The target is a bacterial acyl-CoA thioesterase, with the sequence: MLEITVRSTHVDVMGHVNNAKYVEYLEWGRCDEVEKAGVDLWQMVREGLGFAVVNLNIHYRREAVVGEVLVIETIFRELRNHKLGIVDQVIRKKNNGEIVCEAEVSFLIFDLQRRKSIPMPENIQALIKK

The starting minibinder, 71 residues long, is: SLEVYPLELYVTPENLEEAIEEIKEFIKEYLGVGDEELEEVAELIREILKEQLEKNDDYINVIVEIYVFEN

Computed backbone of the complex, before any changes:
Amino acid sequence: MLEITVRSTHVDVMGHVNNAKYVEYLEWGRCDEVEKAGVDLWQMVREGLGFAVVNLNIHYRREAVVGEVLVIETIFRELRNHKLGIVDQVIRKKNNGEIVCEAEVSFLIFDLQRRKSIPMPENIQALIKK
Amino acid sequence: SLEVYPLELYVTPENLEEAIEEIKEFIKEYLGVGDEELEEVAELIREILKEQLEKNDDYINVIVEIYVFEN
Repeated sequence: MLEITVRSTHVDVMGHVNNAKYVEYLEWGRCDEVEKAGVDLWQMVREGLGFAVVNLNIHYRREAVVGEVLVIETIFRELRNHKLGIVDQVIRKKNNGEIVCEAEVSFLIFDLQRRKSIPMPENIQALIKK
Repeated sequence: SLEVYPLELYVTPENLEEAIEEIKEFIKEYLGVGDEELEEVAELIREILKEQLEKNDDYINVIVEIYVFEN
């Protein structure tokens, strides 16, 4: 679970968080869950791995404004075909629990030197366990 | 730094294969993946998109993001 305070640089001229910023919040939430589980993202970069989100299905429910605290909830739900990770994410307002944004994310990991998708590394698979 | 390249598509049952080809070309452009690997990846993507289309009436908005680390 990641908390983010909406800053003035996150909003458009109407004072609302723009859609592209929500996508960044979701990405930060996934990275935060991975790191909290003890996965060293810099080691993965050193090994020449890359990440591809191949489907992000996103629903925007409510607007958020400067000064609000948002909570990003991330659940690694499932692994398919040894390679495809599926993640559920929800962004809520901390003060009242109202849903701002919901998403389903599907991702693959590539070995950038070999230019191939790879089986999900075991350290990331561990995030999916019940 | 981490660079993120987005692609957003409006996918329907009628244009699904065209959307898959566009996603394949996007992945190839940013990851340099060969054609055999692209077909394997495309099959995984097709399965997910078909499921999303079954859950929705007529269409889905699909975002694809390629994460490339620059050192």

The site centres on a target β-sheet. Its edge, from F51 to L56, pairs with the binder's second strand, while its face, including V54, L84, L108 and F110, lies under the binder's second helix. Around it are the target's polar residues E27, R80, K83, E104 and R115 to S117. All structures and effects on binding described here are computed, not measured.

Trial 1 makes the substitution L2T in the binder's first strand, where the leucine has no stable contact with the target. The change is predicted to diminish binding. Threonine grazes target W42, and binder L49 loses touch with target N55, but these small shifts offer no clear explanation.

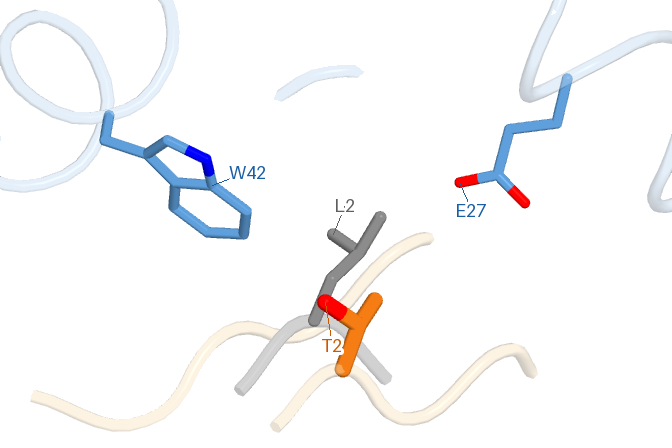
L2T beside target E27 and W42, with the old side chain in gray, the new one in orange and target residues in blue. Each close-up shows one of several predicted models, with close polar atoms joined by dashes; only those that persist from model to model count as bonds in the text.

Trial 2 combines L2N + I27F + G34Y + I63F. Binder L2 makes no lasting contact, I27 brushes target V54 and F110, loop residue G34 skims target R115, and I63 lies against target L56, sharing a backbone hydrogen bond. This design is predicted to bind far more weakly. F27 meets its neighbours more fully and F63 keeps the existing contacts, while N2 and Y34 find no partner. Three new aromatic rings may strain the fold, though no single substitution can be blamed.

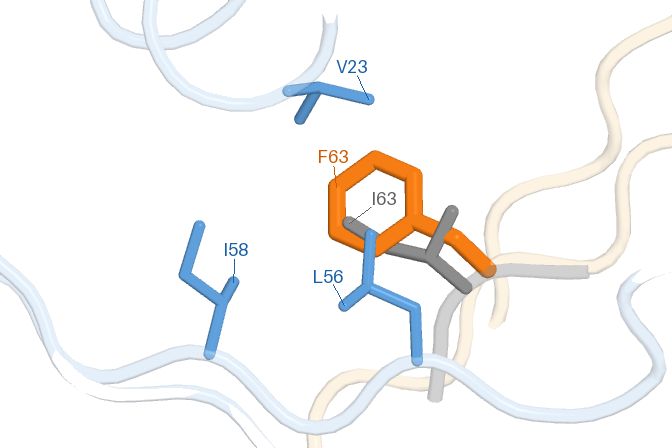
I63F with target V23, L56 and I58.

In trial 3, L44I alters a residue of the second helix that rests on target N81. The substitution is predicted to be deleterious. Isoleucine trades N81 for target L84, and its branching close to the backbone may suit this helical position less well.

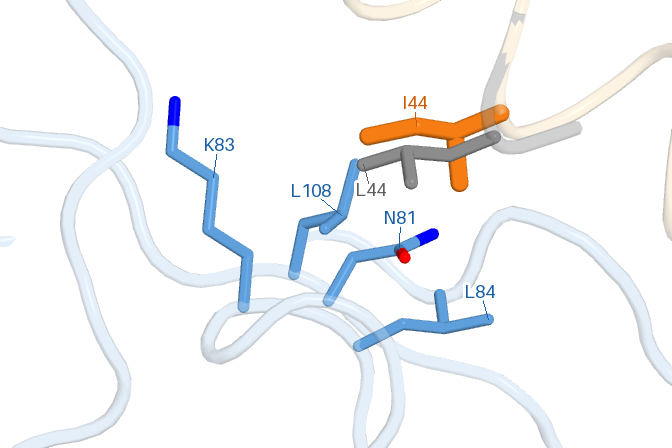
L44I among target N81, K83, L84 and L108.

Trial 4 applies V62L + Y67E to the second strand. Binder V62 lightly touches target V54 to L56, while Y67 lies against target E27 and F51 and pairs with the F51 backbone. By the model, the variant is less likely to bind. L62 settles against target N55. E67 keeps the backbone pairing and forms a salt bridge with target R30, but it also brings a negative charge close to E27. That repulsion and the missing ring are plausible costs.

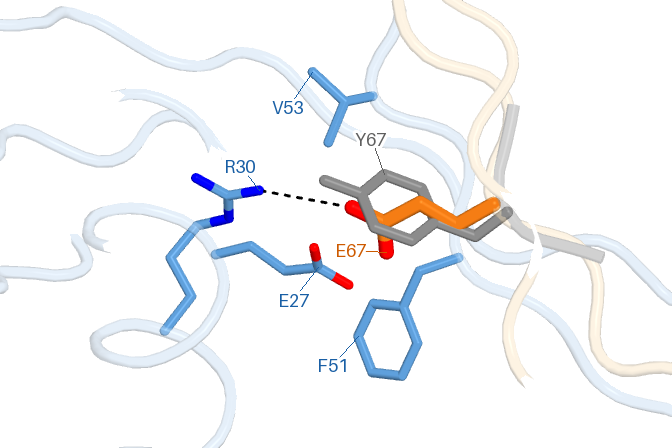
Y67E with target E27, R30, F51 and V53.

Trial 5 tests L31I + E51R. Binder L31, in the first helix, contacts target F110, and E51, in the second, forms a salt bridge with target R80. The pair is predicted to diminish binding. I31 adds a contact with target L112, but R51 puts a positive charge beside R80. Turning attraction into repulsion is the likelier cause.

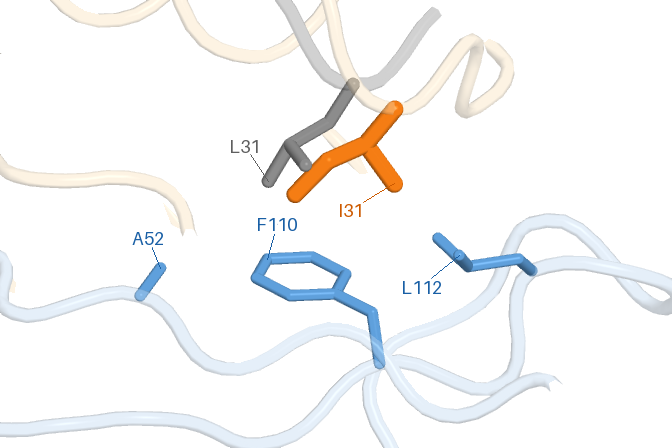
L31I near target A52, F110 and L112.

Trial 6, E37D, shortens an acidic residue of the second helix that forms a salt bridge with target K83, touches target K116 and hydrogen-bonds to the backbone and side chain of target S117. The substitution is predicted to boost binding greatly and is carried forward. Aspartate keeps all these interactions, and binder G34 gains a backbone hydrogen bond with target R115. The shorter side chain probably draws the neighbouring loop closer to the target, with less flexibility to lose on binding.

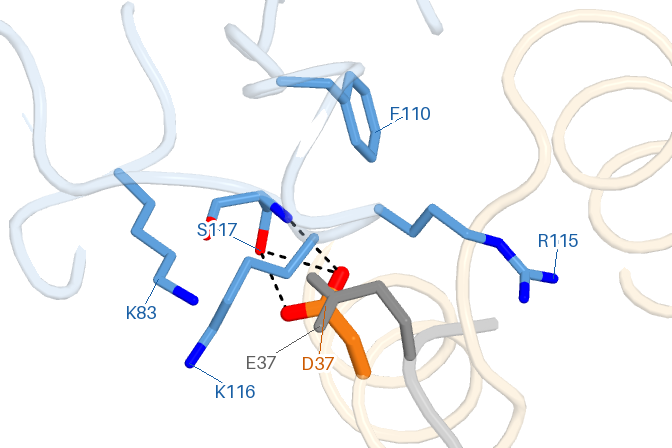
E37D with target K83, F110, R115, K116 and S117.

Trial 7 adds E22K + L49W. Binder E22, in the first helix, has no regular partner on the target, and L49, in the second, touches target N55. The result is predicted to bind more tightly and becomes the best design so far. K22 remains out of contact, whereas W49 keeps N55 and hydrogen-bonds to the backbone of target V54. Elsewhere, binder I23 meets V54 and Y67 gains a hydrogen bond to target E27. The indole, both a broad surface and a hydrogen-bond donor, may account for the gain, although it is not tested alone.

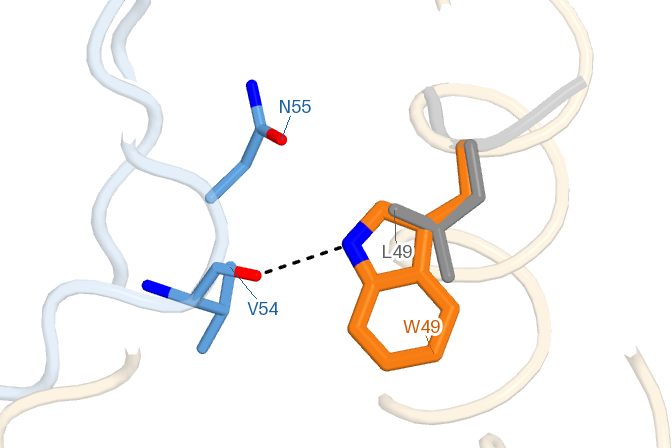
L49W beside target V54 and N55.

Trial 8 introduces L44M + Y59Q + E65Q + F69W. Binder L44 touches target N81, loop residue Y59 has no persistent contact, E65 pairs with the backbone of target V53, and F69 rests on target V45 and R46. Together the substitutions are predicted to be beneficial, and all four are retained. M44 extends to target K83 and L108 as well as N81, while the other three leave their contacts unchanged. Methionine's flexible reach may help, as may removing a negative charge near target E27 at binder position 65, but their shares cannot be separated.

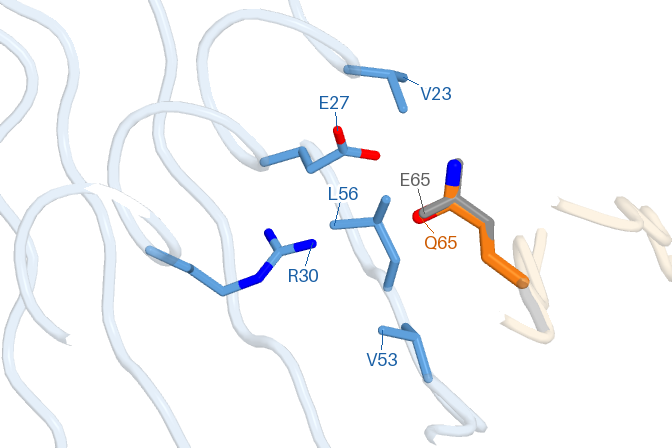
E65Q with target V23, E27, R30, V53 and L56.

In trial 9, I63M replaces the strand residue that contacts and hydrogen-bonds to target L56. It is predicted to be neutral, so isoleucine stays. Methionine still touches L56, although the backbone bond is lost and binder V64 leaves target V54. This end of the pairing appears to tolerate some loosening.

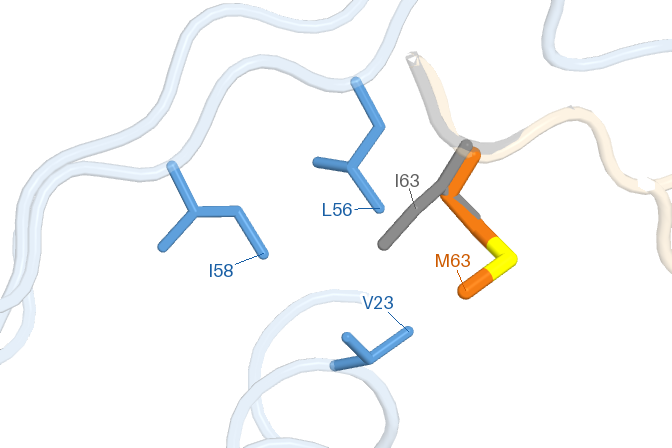
I63M with target V23, L56 and I58.

Trial 10 pairs K55I + I60V. Binder K55, in the second helix, forms a salt bridge with target E104, and I60 only skims target N57. Predicted binding is essentially unchanged, and neither is kept. I55 gives up the bridge while V60 sits more firmly against N57. Either the bridge contributes little or the two effects cancel.

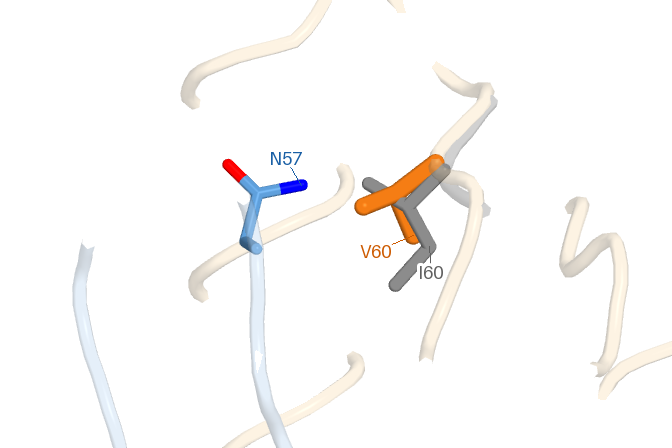
I60V next to target N57.

Trial 11 makes G34Q + I48M + K55R + V64I. Binder G34 bonds to the backbone of target R115, I48 contacts target N55 and L84, K55 bridges to target E104, and V64 touches target V54. By the model, this design is about as likely to bind as the best design so far, which stands. Those interactions all survive. Q34 adds contact with R115 and M48 reaches target V54 and S106, but binder M44 loses target L108, so the extra bulk may mostly redistribute the packing.

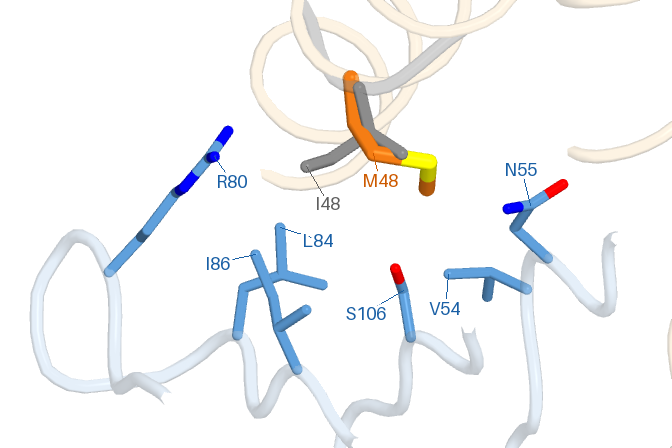
I48M among target V54, N55, R80, L84, I86 and S106.

Trial 12, I23R, changes a residue of the first helix that sits against target V54. It is predicted to be strongly deleterious. Arginine hydrogen-bonds to the V54 backbone, but binder L2, I27 and L31 lose their respective contacts with target W42, F110 and L112. A long, charged side chain in this nonpolar spot probably displaces the helix, at a cost one hydrogen bond cannot repay.

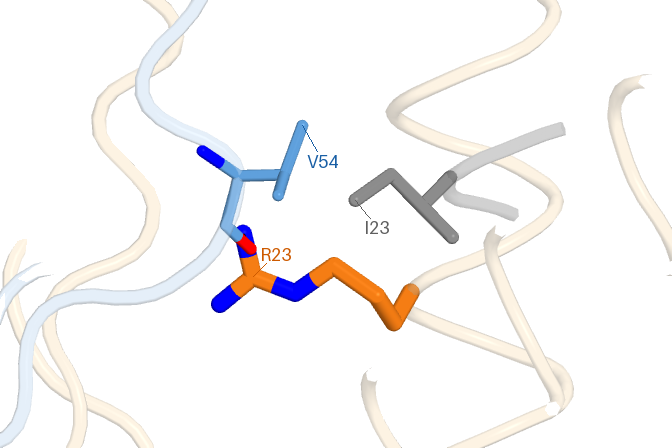
I23R beside target V54.

In trial 13, Q52N + N56Y changes binder residues that hydrogen-bond to target E104 and H59, respectively. The pair is predicted to be neutral and is not adopted. N52 bonds to both E104 and target N57, while Y56 exchanges its hydrogen bond for packing against H59. This rim of the site seems to accept alternative contacts.

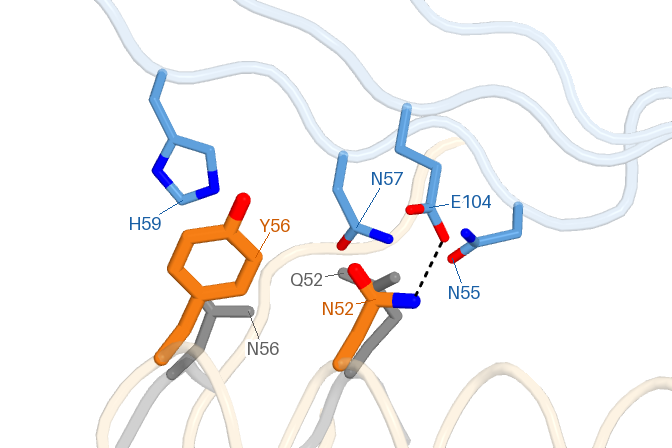
Q52N + N56Y with target N55, N57, H59 and E104.

Trial 14, E40Q, removes the charge from a residue of the second helix that forms a salt bridge with target K83. Predicted binding hardly moves, and glutamate stays. Glutamine only brushes K83, suggesting that the bridge is dispensable, perhaps because water competes for both charges.

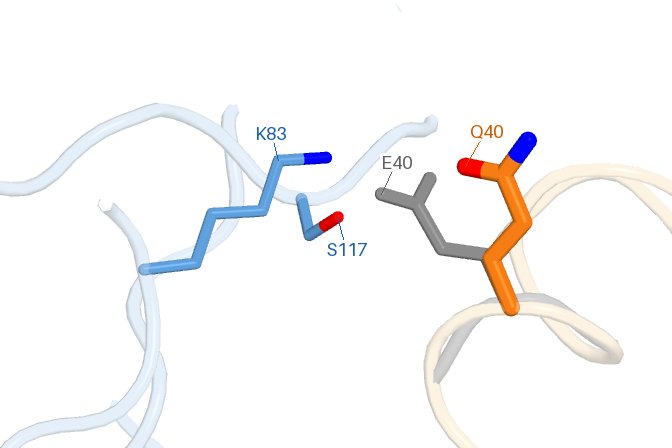
E40Q near target K83 and S117.

Trial 15 applies N61D + Y67H. Binder N61 grazes target L56 and N57, while Y67 hydrogen-bonds to target E27 and lies against it, W42 and F51. The variant is predicted to bind more weakly. D61 retains only slight contact with L56. H67 keeps W42, F51 and the backbone pairing but no longer reaches E27. As in trial 4, losing tyrosine's long, hydroxyl-tipped ring is a likely cost, though again a second substitution accompanies it.

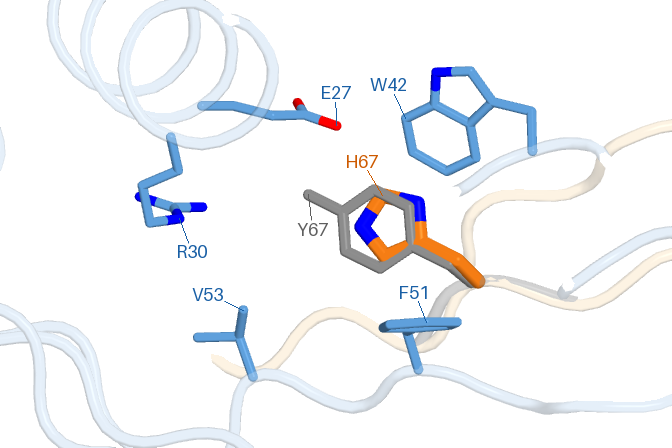
Y67H with target E27, R30, W42, F51 and V53.

Trial 16 combines D37P + I66F. Binder D37 touches target K116 and hydrogen-bonds to target S117, and I66, in the second strand, lightly contacts target F51 and A52. These substitutions are predicted to diminish binding sharply. F66 presses against A52, while P37 keeps only the K116 contact. Proline has no polar side chain to engage S117, which probably explains much of the loss.

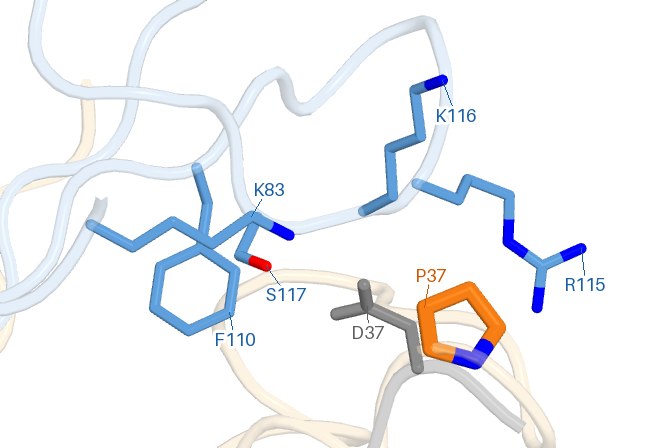
D37P with target K83, F110, R115, K116 and S117.

Trial 17 makes E40Y + M44A + N56A + V62L. Binder E40 bridges to target K83, M44 spans target N81, K83 and L108, N56 bonds to target H59, and V62 skims target V54 to L56. By the model, the design is far less likely to bind. Y40, A44 and L62 make only glancing contacts, A56 has no stable partner, and binder I63 loses its backbone bond to L56. Since trials 13 and 14 tolerate losing the H59 bond and the K83 bridge, the space left by alanine at position 44 is a plausible cause, but it is not isolated.

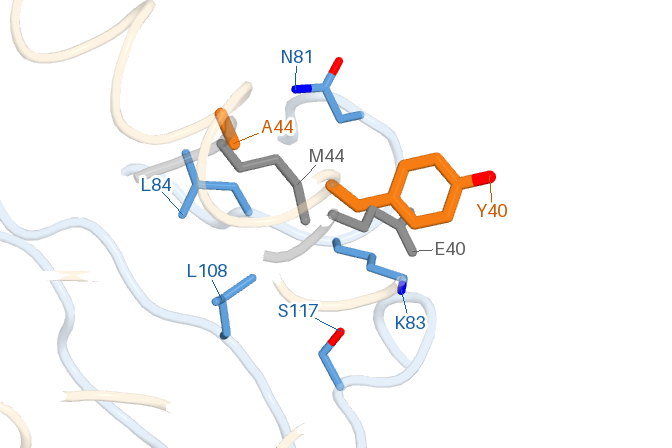
M44A + E40Y with target N81, K83, L84, L108 and S117.

The best design overall comes from trial 8 and carries E22K + E37D + L44M + L49W + Y59Q + E65Q + F69W. It is predicted to bind far more tightly than the starting design, with a confidently modelled interface. Its sequence is: SLEVYPLELYVTPENLEEAIEKIKEFIKEYLGVGDEDLEEVAEMIREIWKEQLEKNDDQINVIVQIYVWEN

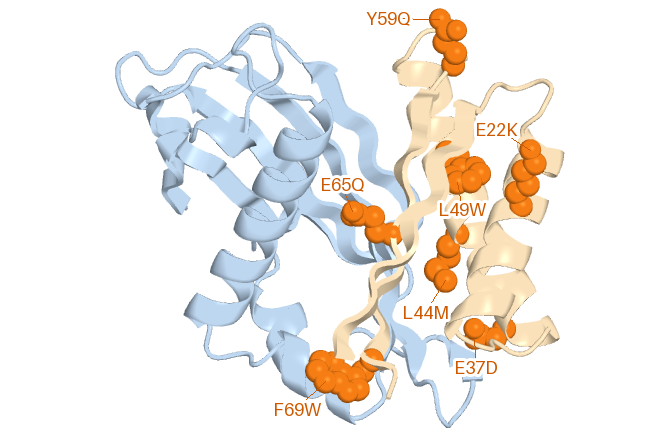
The final complex, with the target in pale blue, the binder in pale orange and side chains that differ from the start as orange spheres.

Against this target, the predictions favor a binder that pairs a strand with the sheet edge through positions 63, 65 and 67 and covers the sheet face with nonpolar helical side chains. The clearest preferences are aspartate at binder position 37, hydrogen-bonded to target S117, and a nonpolar residue such as isoleucine at 23, against target V54. With less certainty, because they change in groups, the predictions favor tyrosine at 67 between target E27, W42 and F51, tryptophan at 49 beside target V54 and N55, and methionine at 44 reaching target L108. Binder positions 40, 52, 55 and 56 appear more forgiving. The predictions argue against arginine at 23, threonine at 2 and isoleucine at 44, and more tentatively against proline at 37, alanine at 44 and like charges facing target E27 or R80.